The target was a DUF6221 family protein from Streptomyces, possibly a single domain of it.

Target sequence: MSEIADFLRARYKQEAHVARLVAEKTGSATWKPDWRRFSHQHFDARVITESGEPVFDGYGEVSATEFVVGYAPRRVLADLDAKLALVDEIEPPMEADGPASDAELHALESHPAYEYRTTSGPRKQWDDADVPPCDDNGDPEPGWERNTDAGRDGWERWDYTEESYWRRPRPDGPLPEHVPRALRIMAQPFAGHPDHKGEEWAP

Starting minibinder sequence: RERVDVEVSIPADGELRTISFSISSSFLSGDDDDDDEEVFVFFLLLMLRAFGFSISEDDAKEVYAEVRARVRAR

Modelled complex:
Amino acid sequence: MSEIADFLRARYKQEAHVARLVAEKTGSATWKPDWRRFSHQHFDARVITESGEPVFDGYGEVSATEFVVGYAPRRVLADLDAKLALVDEIEPPMEADGPASDAELHALESHPAYEYRTTSGPRKQWDDADVPPCDDNGDPEPGWERNTDAGRDGWERWDYTEESYWRRPRPDGPLPEHVPRALRIMAQPFAGHPDHKGEEWAP
Amino acid sequence: RERVDVEVSIPADGELRTISFSISSSFLSGDDDDDDEEVFVFFLLLMLRAFGFSISEDDAKEVYAEVRARVRAR
């Protein structure tokens, strides 16, 4: 369990919550500028929804209007989704002790809190033939037993040569320098947050 | 249709600078909803950033409380 990844997920989820509220309160997640409202005595540079409903009025400040449009909820949510996906790419969700997929093994090779290991363990082999499996000389291979249980009819044998890859929490606890630089970089905008660990999480 | 004008005076370089914008009164209506505060703080901080200013979240919440009280007094 990575503290910095959980910190980032909490920060991004809170920002996503606010962006959704803004979309709800304004009636749209998509905004655009509106420069059409010059009156005789006033300039009007504002932010509107796709349907033309007003969202925000900067009272003629064109650069502020364009800046605010760039933070429309759809844009913010897409950015946060990408950041959450990146956090998950760096710190993938881990099941408890159990088999790891090939994709997980690549991510686990240097994971600070989890290790993977190879295990040799028995796997049940199955053969649906009418006769037991035979070697190249036609002699029955040892260890095969007839099994008609569970609606199957064939031969089974335990194979002790097969390897499985497992992940589990490191027995001595996380490695001392386990905070990935990419996550430390992503955490910089939140350095003032009380849960930020400061210099420990500096890039 | 119901709009509330917000003006914020920020000390900068020994002067007060006034930043103005308009938002829907629906962000300030009803009960003391934490959601309305969060939306207001979002717009305030974003607007200030557009002009190169920043304030703390706590200061932004104080602005919300002042604006909300003004709207309710009407």
């Amino acid at each position: 369990m990575s503290e910095i990844a959980d910190f980032l997920r909490a920060r991004y989820k809170q920002e996503a919550h606010v962006a959704r509220l803004v979309a709800e309160k304004t009636g749209s997640a998509t905004w655009k500028p509106d420069w059409r409202r010059f009156s005789h005595q006033h300039f009007d540079a504002r932010v509107i929804t796709e349907s033309g409903e007003p969202v925000f009025d900067g009272y003629g400040e064109v650069s502020a209007t364009e800046f605010v449009v760039g933070y429309a909820p759809r844009r913010v949510l897409a950015d946060l989704d990408a950041k959450l996906a990146l956090v998950d790419e760096i710190e993938p969700p881990m099941e408890a002790d159990g088999p790891a997929s090939d994709a997980e093994l690549h991510a686990l090779e240097s994971h600070p809190a989890y290790e993977y290991r190879t295990t040799s363990g028995p796997r049940k082999q199955w053969d649906d033939a009418d006769v037991p499996p035979c070697d190249d000389n036609g002699d029955p291979e040892p260890g095969w037993e007839r099994n008609t249980d569970a609606g199957r009819d064939g031969w089974e044998r335990w194979d002790y040569t097969e390897e499985s890859y497992w992940r589990r929490p490191r027995p001595d606890g996380p490695l001392p320098e386990h905070v990935p630089r990419a996550l430390r970089i992503m955490a910089q905008p939140f350095a003032g947050h009380p849960d930020h660990k400061g210099e420990e999480w500096a890039p | 249709r119901e709009r509330v004008d917000v003006e914020v005076s920020i000390p900068a370089d020994g002067e007060l600078r006034t930043i103005s914008f308009s938002i829907s009164s629906s962000f300030l209506s009803g009960d003391d909803d934490d959601d309305d505060e969060e939306v207001f703080v979002f717009f305030l901080l974003l607007m200030l950033r557009a002009f190169g200013f920043s304030i703390s979240e706590d200061d932004a919440k104080e602005v919300y409380a002042e604006v909300r009280a003004r709207v309710r007094a009407r």

All structures and effects on binding described here were computed, and none was measured.

The starting sequence served as the initial working design, and D35R/F42V/M47W/A50L altered its first helix. Binder D35 had packed against target L21, F42 against V18 and V22, M47 against F56 and A64, and A50 against A64 and F67. The mutant was predicted to bind far less avidly than the working design and was discarded. It could not be placed reliably on the target. Crowding around target A64 may have contributed, but no single mutation could be blamed.

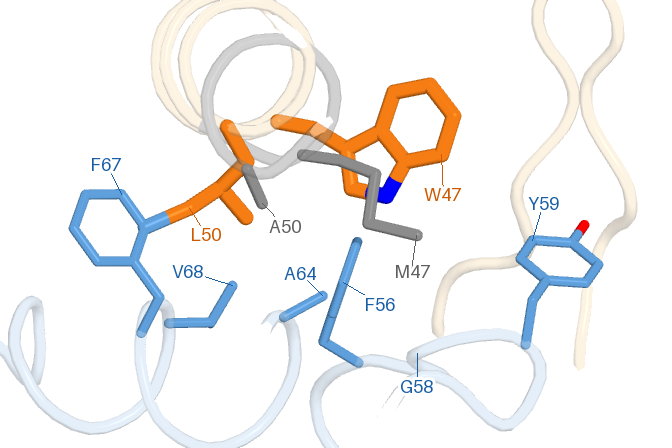
M47W and A50L near target F56, A64 and F67, with old side chains in gray, new ones in orange and target residues in blue. The close-ups each come from a single predicted structure, whose polar contacts are dashed; the discussion ignores those that don't recur across predictions.

L46G removed a side chain from the same helix that had rested on target F67, V68 and Y71. This pushed predicted binding sharply downward, leaving no dependable pose, and leucine was retained. Glycine cannot cover a hydrophobic patch and tends to loosen helices, either of which could explain the loss.

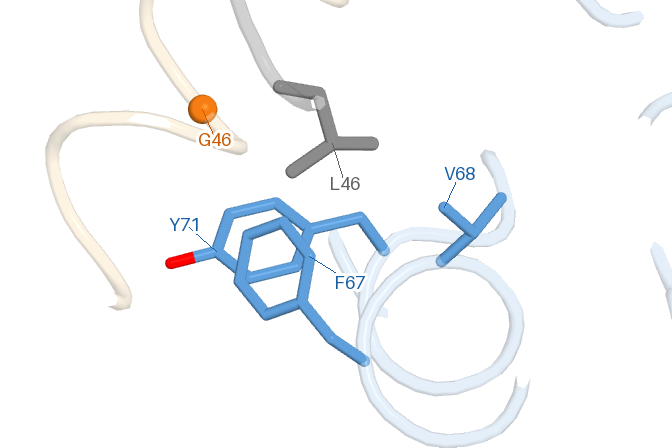
L46G beside target F67, V68 and Y71.

S22H/F27N changed the binder's second strand and the following loop. S22 had formed a backbone hydrogen bond with target D57 and packed on Y59, while F27 had lain against K25 and T26. The pair was predicted to be roughly affinity-neutral and was not adopted. H22 touched target P54 instead, and N27 packed against and hydrogen-bonded to K25. Binder R3 lost its hydrogen bond to the target V55 backbone, and binder F43 left target F56. Gains and losses may have cancelled.

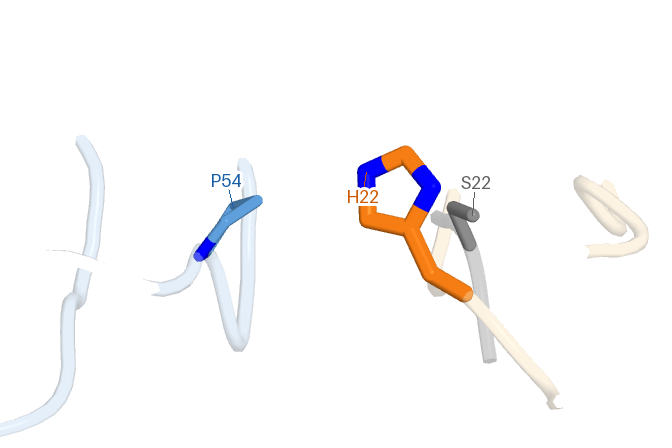
S22H near target P54, with the old binder laid onto the new pose.

F42L replaced the helical phenylalanine that had covered target V18 and V22. The mutant was expected to bind less avidly than the working design and was set aside. No trustworthy pose emerged. Since leucine is also hydrophobic, the site probably favored the larger, flatter surface of the ring.

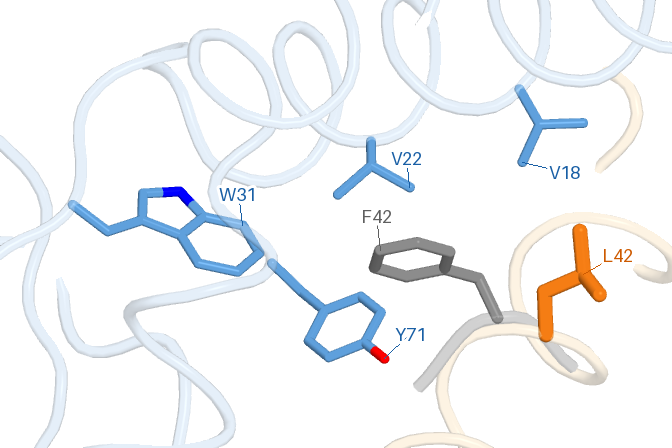
F42L with target V18, V22, W31 and Y71.

R3Y/D35I/V39W/A50I combined a mutation in the first strand with three in the helix. Binder R3 had hydrogen-bonded to the target V55 backbone, D35 had touched L21, V39 had met L21 and V22, and A50 had met A64 and F67. Together they drove predicted binding steeply downward and were rejected. The pose was too uncertain to assign contacts. Enlarging V39 and A50 may have held the helix off the target, although neither was tested alone.

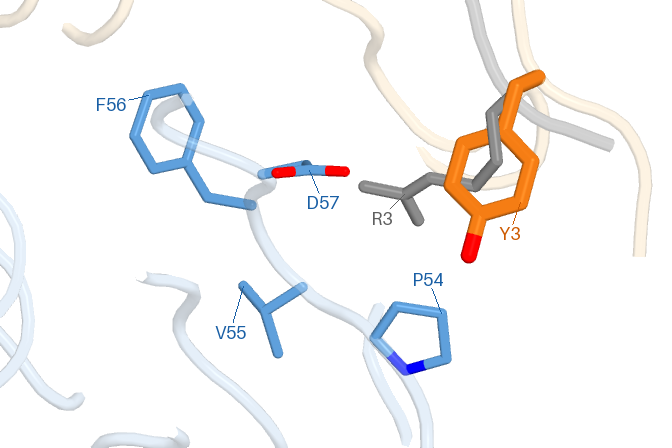
R3Y beside target P54, V55, F56 and D57.

L46M offered another hydrophobic side chain where binder leucine had contacted target F67, V68 and Y71. It was predicted to be affinity-reducing, though less severely than glycine, and was dropped. Again, no convincing pose was found. Flexible, unbranched methionine plausibly supplied some of the surface that glycine lacked without reproducing leucine's fit.

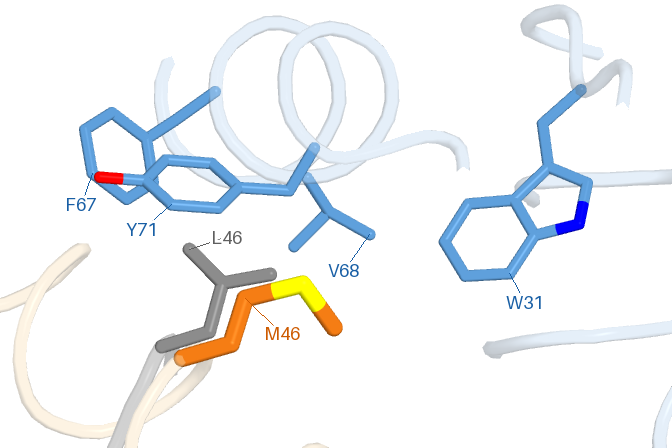
L46M among target W31, F67, V68 and Y71.

S24P altered a residue in the binder's second strand that had made no consistent target contact. The mutant was predicted to bind more avidly and became the working design. P24 only grazed target P54 and V55, while binder F42 gained contact with target W31 and binder R3 lost its hydrogen bond to target V55. Proline restricts the backbone, so the benefit may have come from holding the strand in a suitable shape.

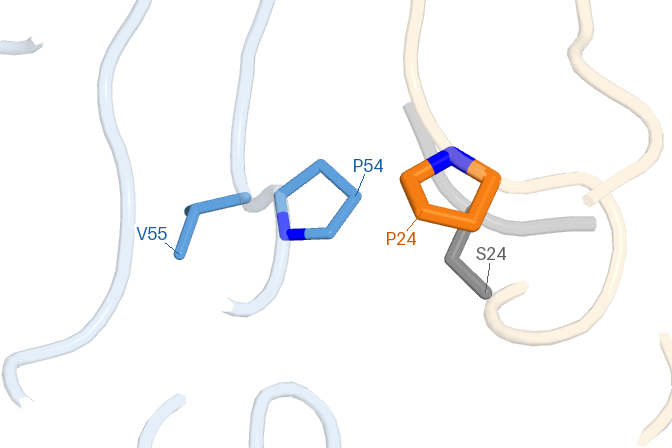
S24P next to target P54 and V55.

S20A/F27Y/F42L/L46E was built on this proline-containing design. Binder S20 had packed on target Y59 and shared a backbone hydrogen bond with it, and F27 had touched K25 and T26. Binder F42 had covered target V18, V22 and W31, and L46 had covered F67, V68 and Y71. Predicted binding fell heavily, no reliable pose remained, and the set was abandoned. F42L had already been unfavorable alone, and a charged glutamate probably suited the hydrophobic patch poorly, but their shares could not be separated.

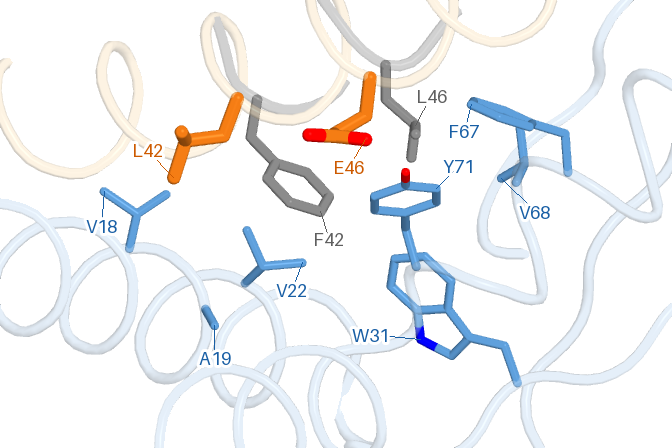
F42L and L46E near target V18, V22, W31, F67, V68 and Y71, with the mutant laid onto the earlier design's pose.

G30L added a side chain to a binder loop where glycine had just brushed target K25. The prediction classed it as affinity-reducing, so glycine stayed. L30 found no lasting contact with the target. The loop may have needed glycine's backbone freedom, which leucine would restrict while offering no packing in return.

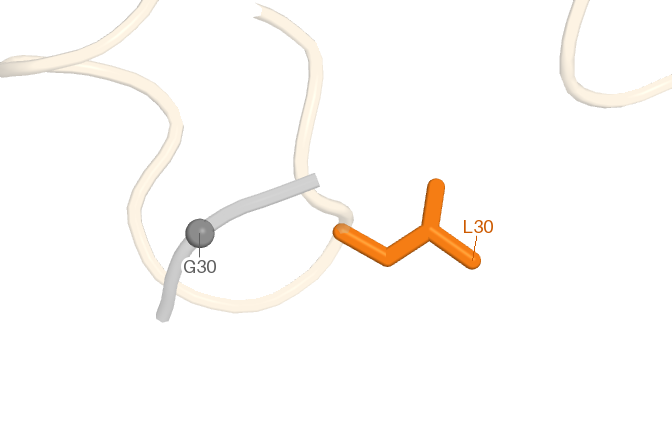
G30L, with the old binder laid onto the new pose and no target residue close enough to draw.

D35K reversed the charge of a helical binder residue that had leaned on target L21. The mutant was expected to bind much as the working design did and was not kept. K35 packed on the same leucine, suggesting that this contact depended little on the sign of the charge.

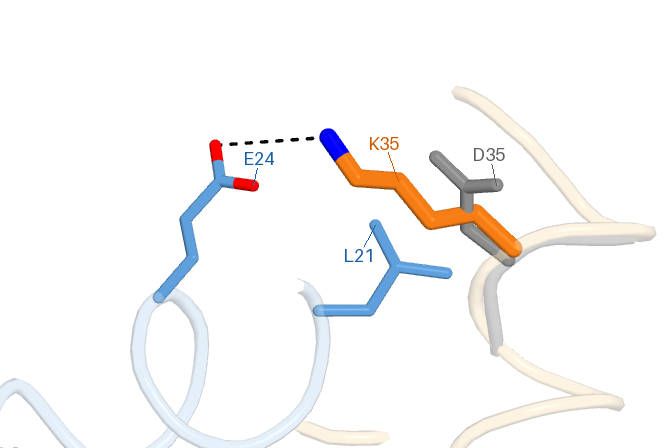
D35K near target L21 and E24.

E38V replaced a glutamate in the binder helix that had hydrogen-bonded to target H17 and packed on V18 and L21. It moved predicted binding essentially nowhere, and the working design stood. V38 kept the packing without the hydrogen bond, and binder F42 lost contact with target W31. The polar interaction therefore appeared dispensable, or was offset by a more hydrophobic contact.

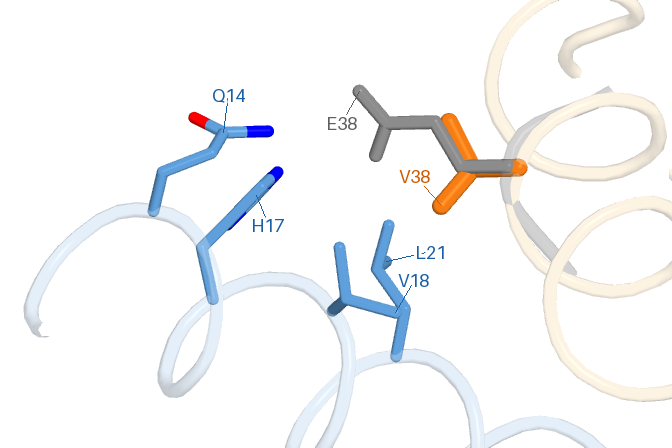
E38V with target Q14, H17, V18 and L21.

R3M changed the first-strand arginine, which in the working design had formed a salt bridge with target D57. It was predicted to be affinity-enhancing and was carried forward. M3 made only marginal contact with D57, but binder I23 now packed on target F56, and binder P24 and F27 on V55. Giving up the salt bridge may have let the strands settle more closely against these hydrophobic residues.

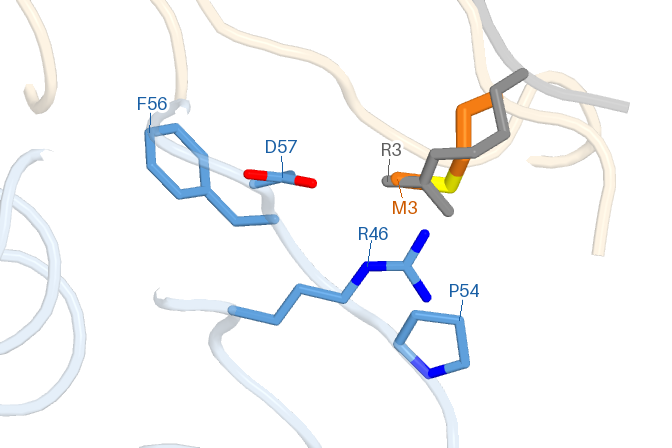
R3M near target R46, P54, F56 and D57.

E7D shortened an acidic side chain in the binder's first strand that had no persistent target contact. The mutant was predicted to bind about as avidly as the working design and was not retained. D7 likewise stayed clear of the target, consistent with a conservative change outside the interface.

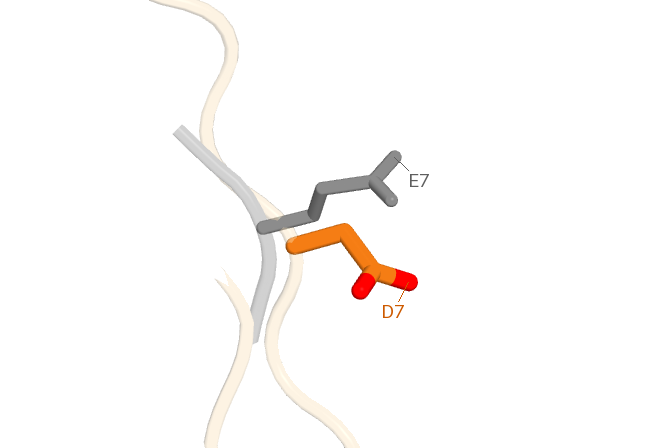
E7D, with no target residue close enough to draw.

R1S/F53L altered two binder loop positions. R1 had formed a salt bridge with target E53 and packed on P54, whereas binder F53 had made no regular target contact. The pair pushed predicted binding upward and entered the working design. S1 scarcely reached target P54, and binder L53 remained off the interface. These contacts did not explain the gain, and neither mutation could be credited individually.

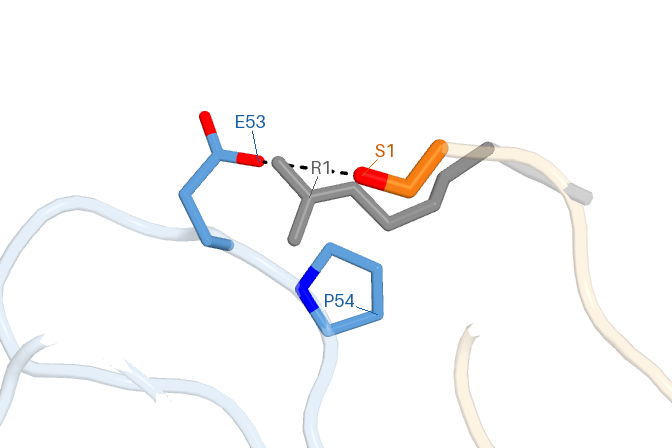
R1S beside target E53 and P54.

E38L/M47G/L48V/E57D followed. In the binder's first helix, E38 had hydrogen-bonded to target H17 and touched L21, and M47 had packed on F56 and A64. Binder L48 and, in the second helix, binder E57 had lacked stable target contacts. The combination was predicted to be affinity-enhancing and became the working design. L38 packed on target V18 and L21, G47 only skimmed F56, and the other two still made no steady contact. Binder F43 gained target T26, while binder F27 lost target V55 and binder L46 lost target F67. Leucine may have covered its patch better than glutamate or valine, and removing methionine may have let the helix reseat, but these effects were not isolated.

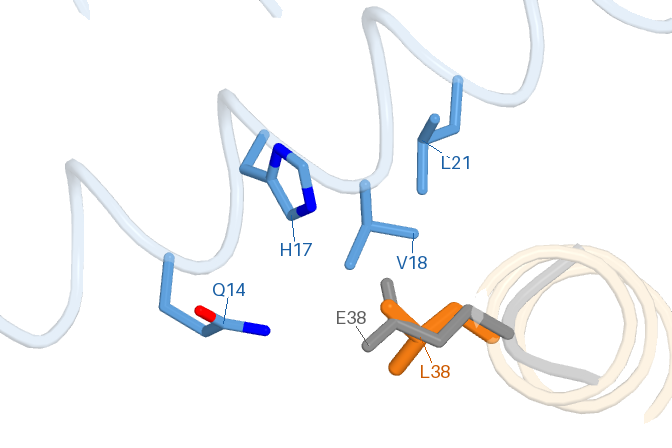
E38L with target Q14, H17, V18 and L21.

V39K/F43L changed the middle of the binding helix. Binder V39 had packed on target L21, V22 and K25, and F43 had spanned V22, T26, W31, V55 and F56. The mutant was predicted to bind less avidly than the working design and was discarded. K39 preserved the packing but brought a positive charge close to target K25, and L43 reached only W31 and V55. Binder D36 lost its salt bridge to target K25, L38 left L21 and I23 left F56, while new contacts arose from binder S1 to target E53 and P54 and from M3 to F56. Charge repulsion and reduced hydrophobic coverage were both plausible causes.

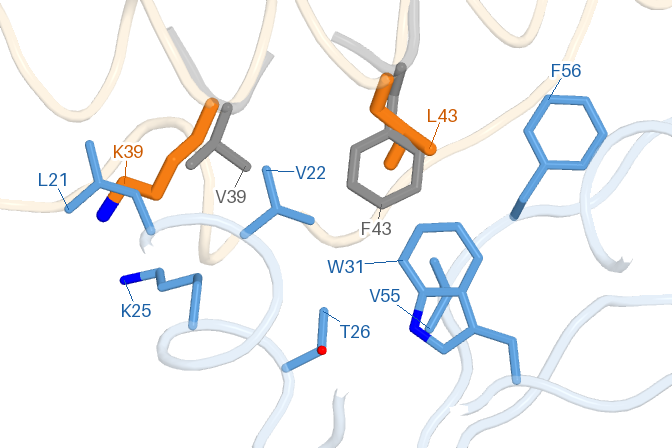
V39K and F43L among target L21, V22, K25, T26, W31, V55 and F56.

The best design overall carried R1S/R3M/S24P/E38L/M47G/L48V/F53L/E57D. It was predicted to bind far better than the starting minibinder, with a confidently modelled interface.

Final sequence: SEMVDVEVSIPADGELRTISFSIPSSFLSGDDDDDDELVFVFFLLLGVRAFGLSISDDDAKEVYAEVRARVRAR

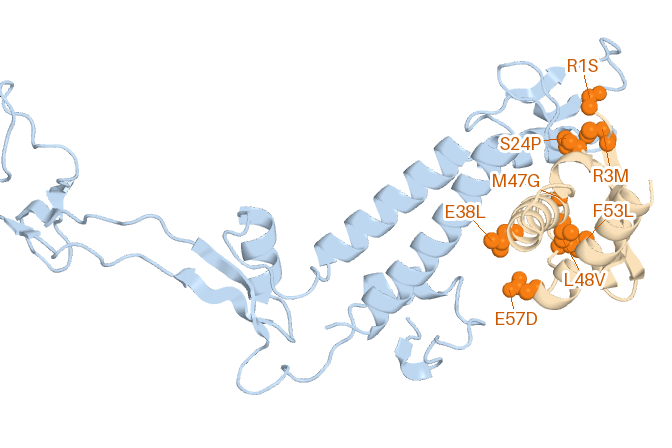
The final complex, with the target in pale blue, the binder in pale orange and side chains that differ from the start as orange spheres.

For this target, the predictions favored a helix with a closely fitted hydrophobic face. The clearest preferences were aromatic F42 against target V18, V22 and W31, and branched L46 against target V68 and Y71. Binder F43 bridged the target's helical surface and its V55 and F56, flanked by L38 and an uncharged V39, although support for these three came from combined mutations. Binder A50 and F51 lay against target A64, and polar contacts joined binder D36 to target K25 and binder R49 to target Y71.

Alongside the helix, the binder's second strand paired with the target D57 backbone through S22 and covered target F56 with F21 and I23. The predictions favored proline at binder position 24, methionine over arginine at 3, and glycine at 30, while tolerating either charge at 35. Salt bridges to target E53 and D57 appeared expendable. The changes to avoid were shrinking F42 or replacing L46 and, less certainly, shrinking F43, adding bulk at binder positions 39, 47 and 50, or placing a positive charge beside target K25.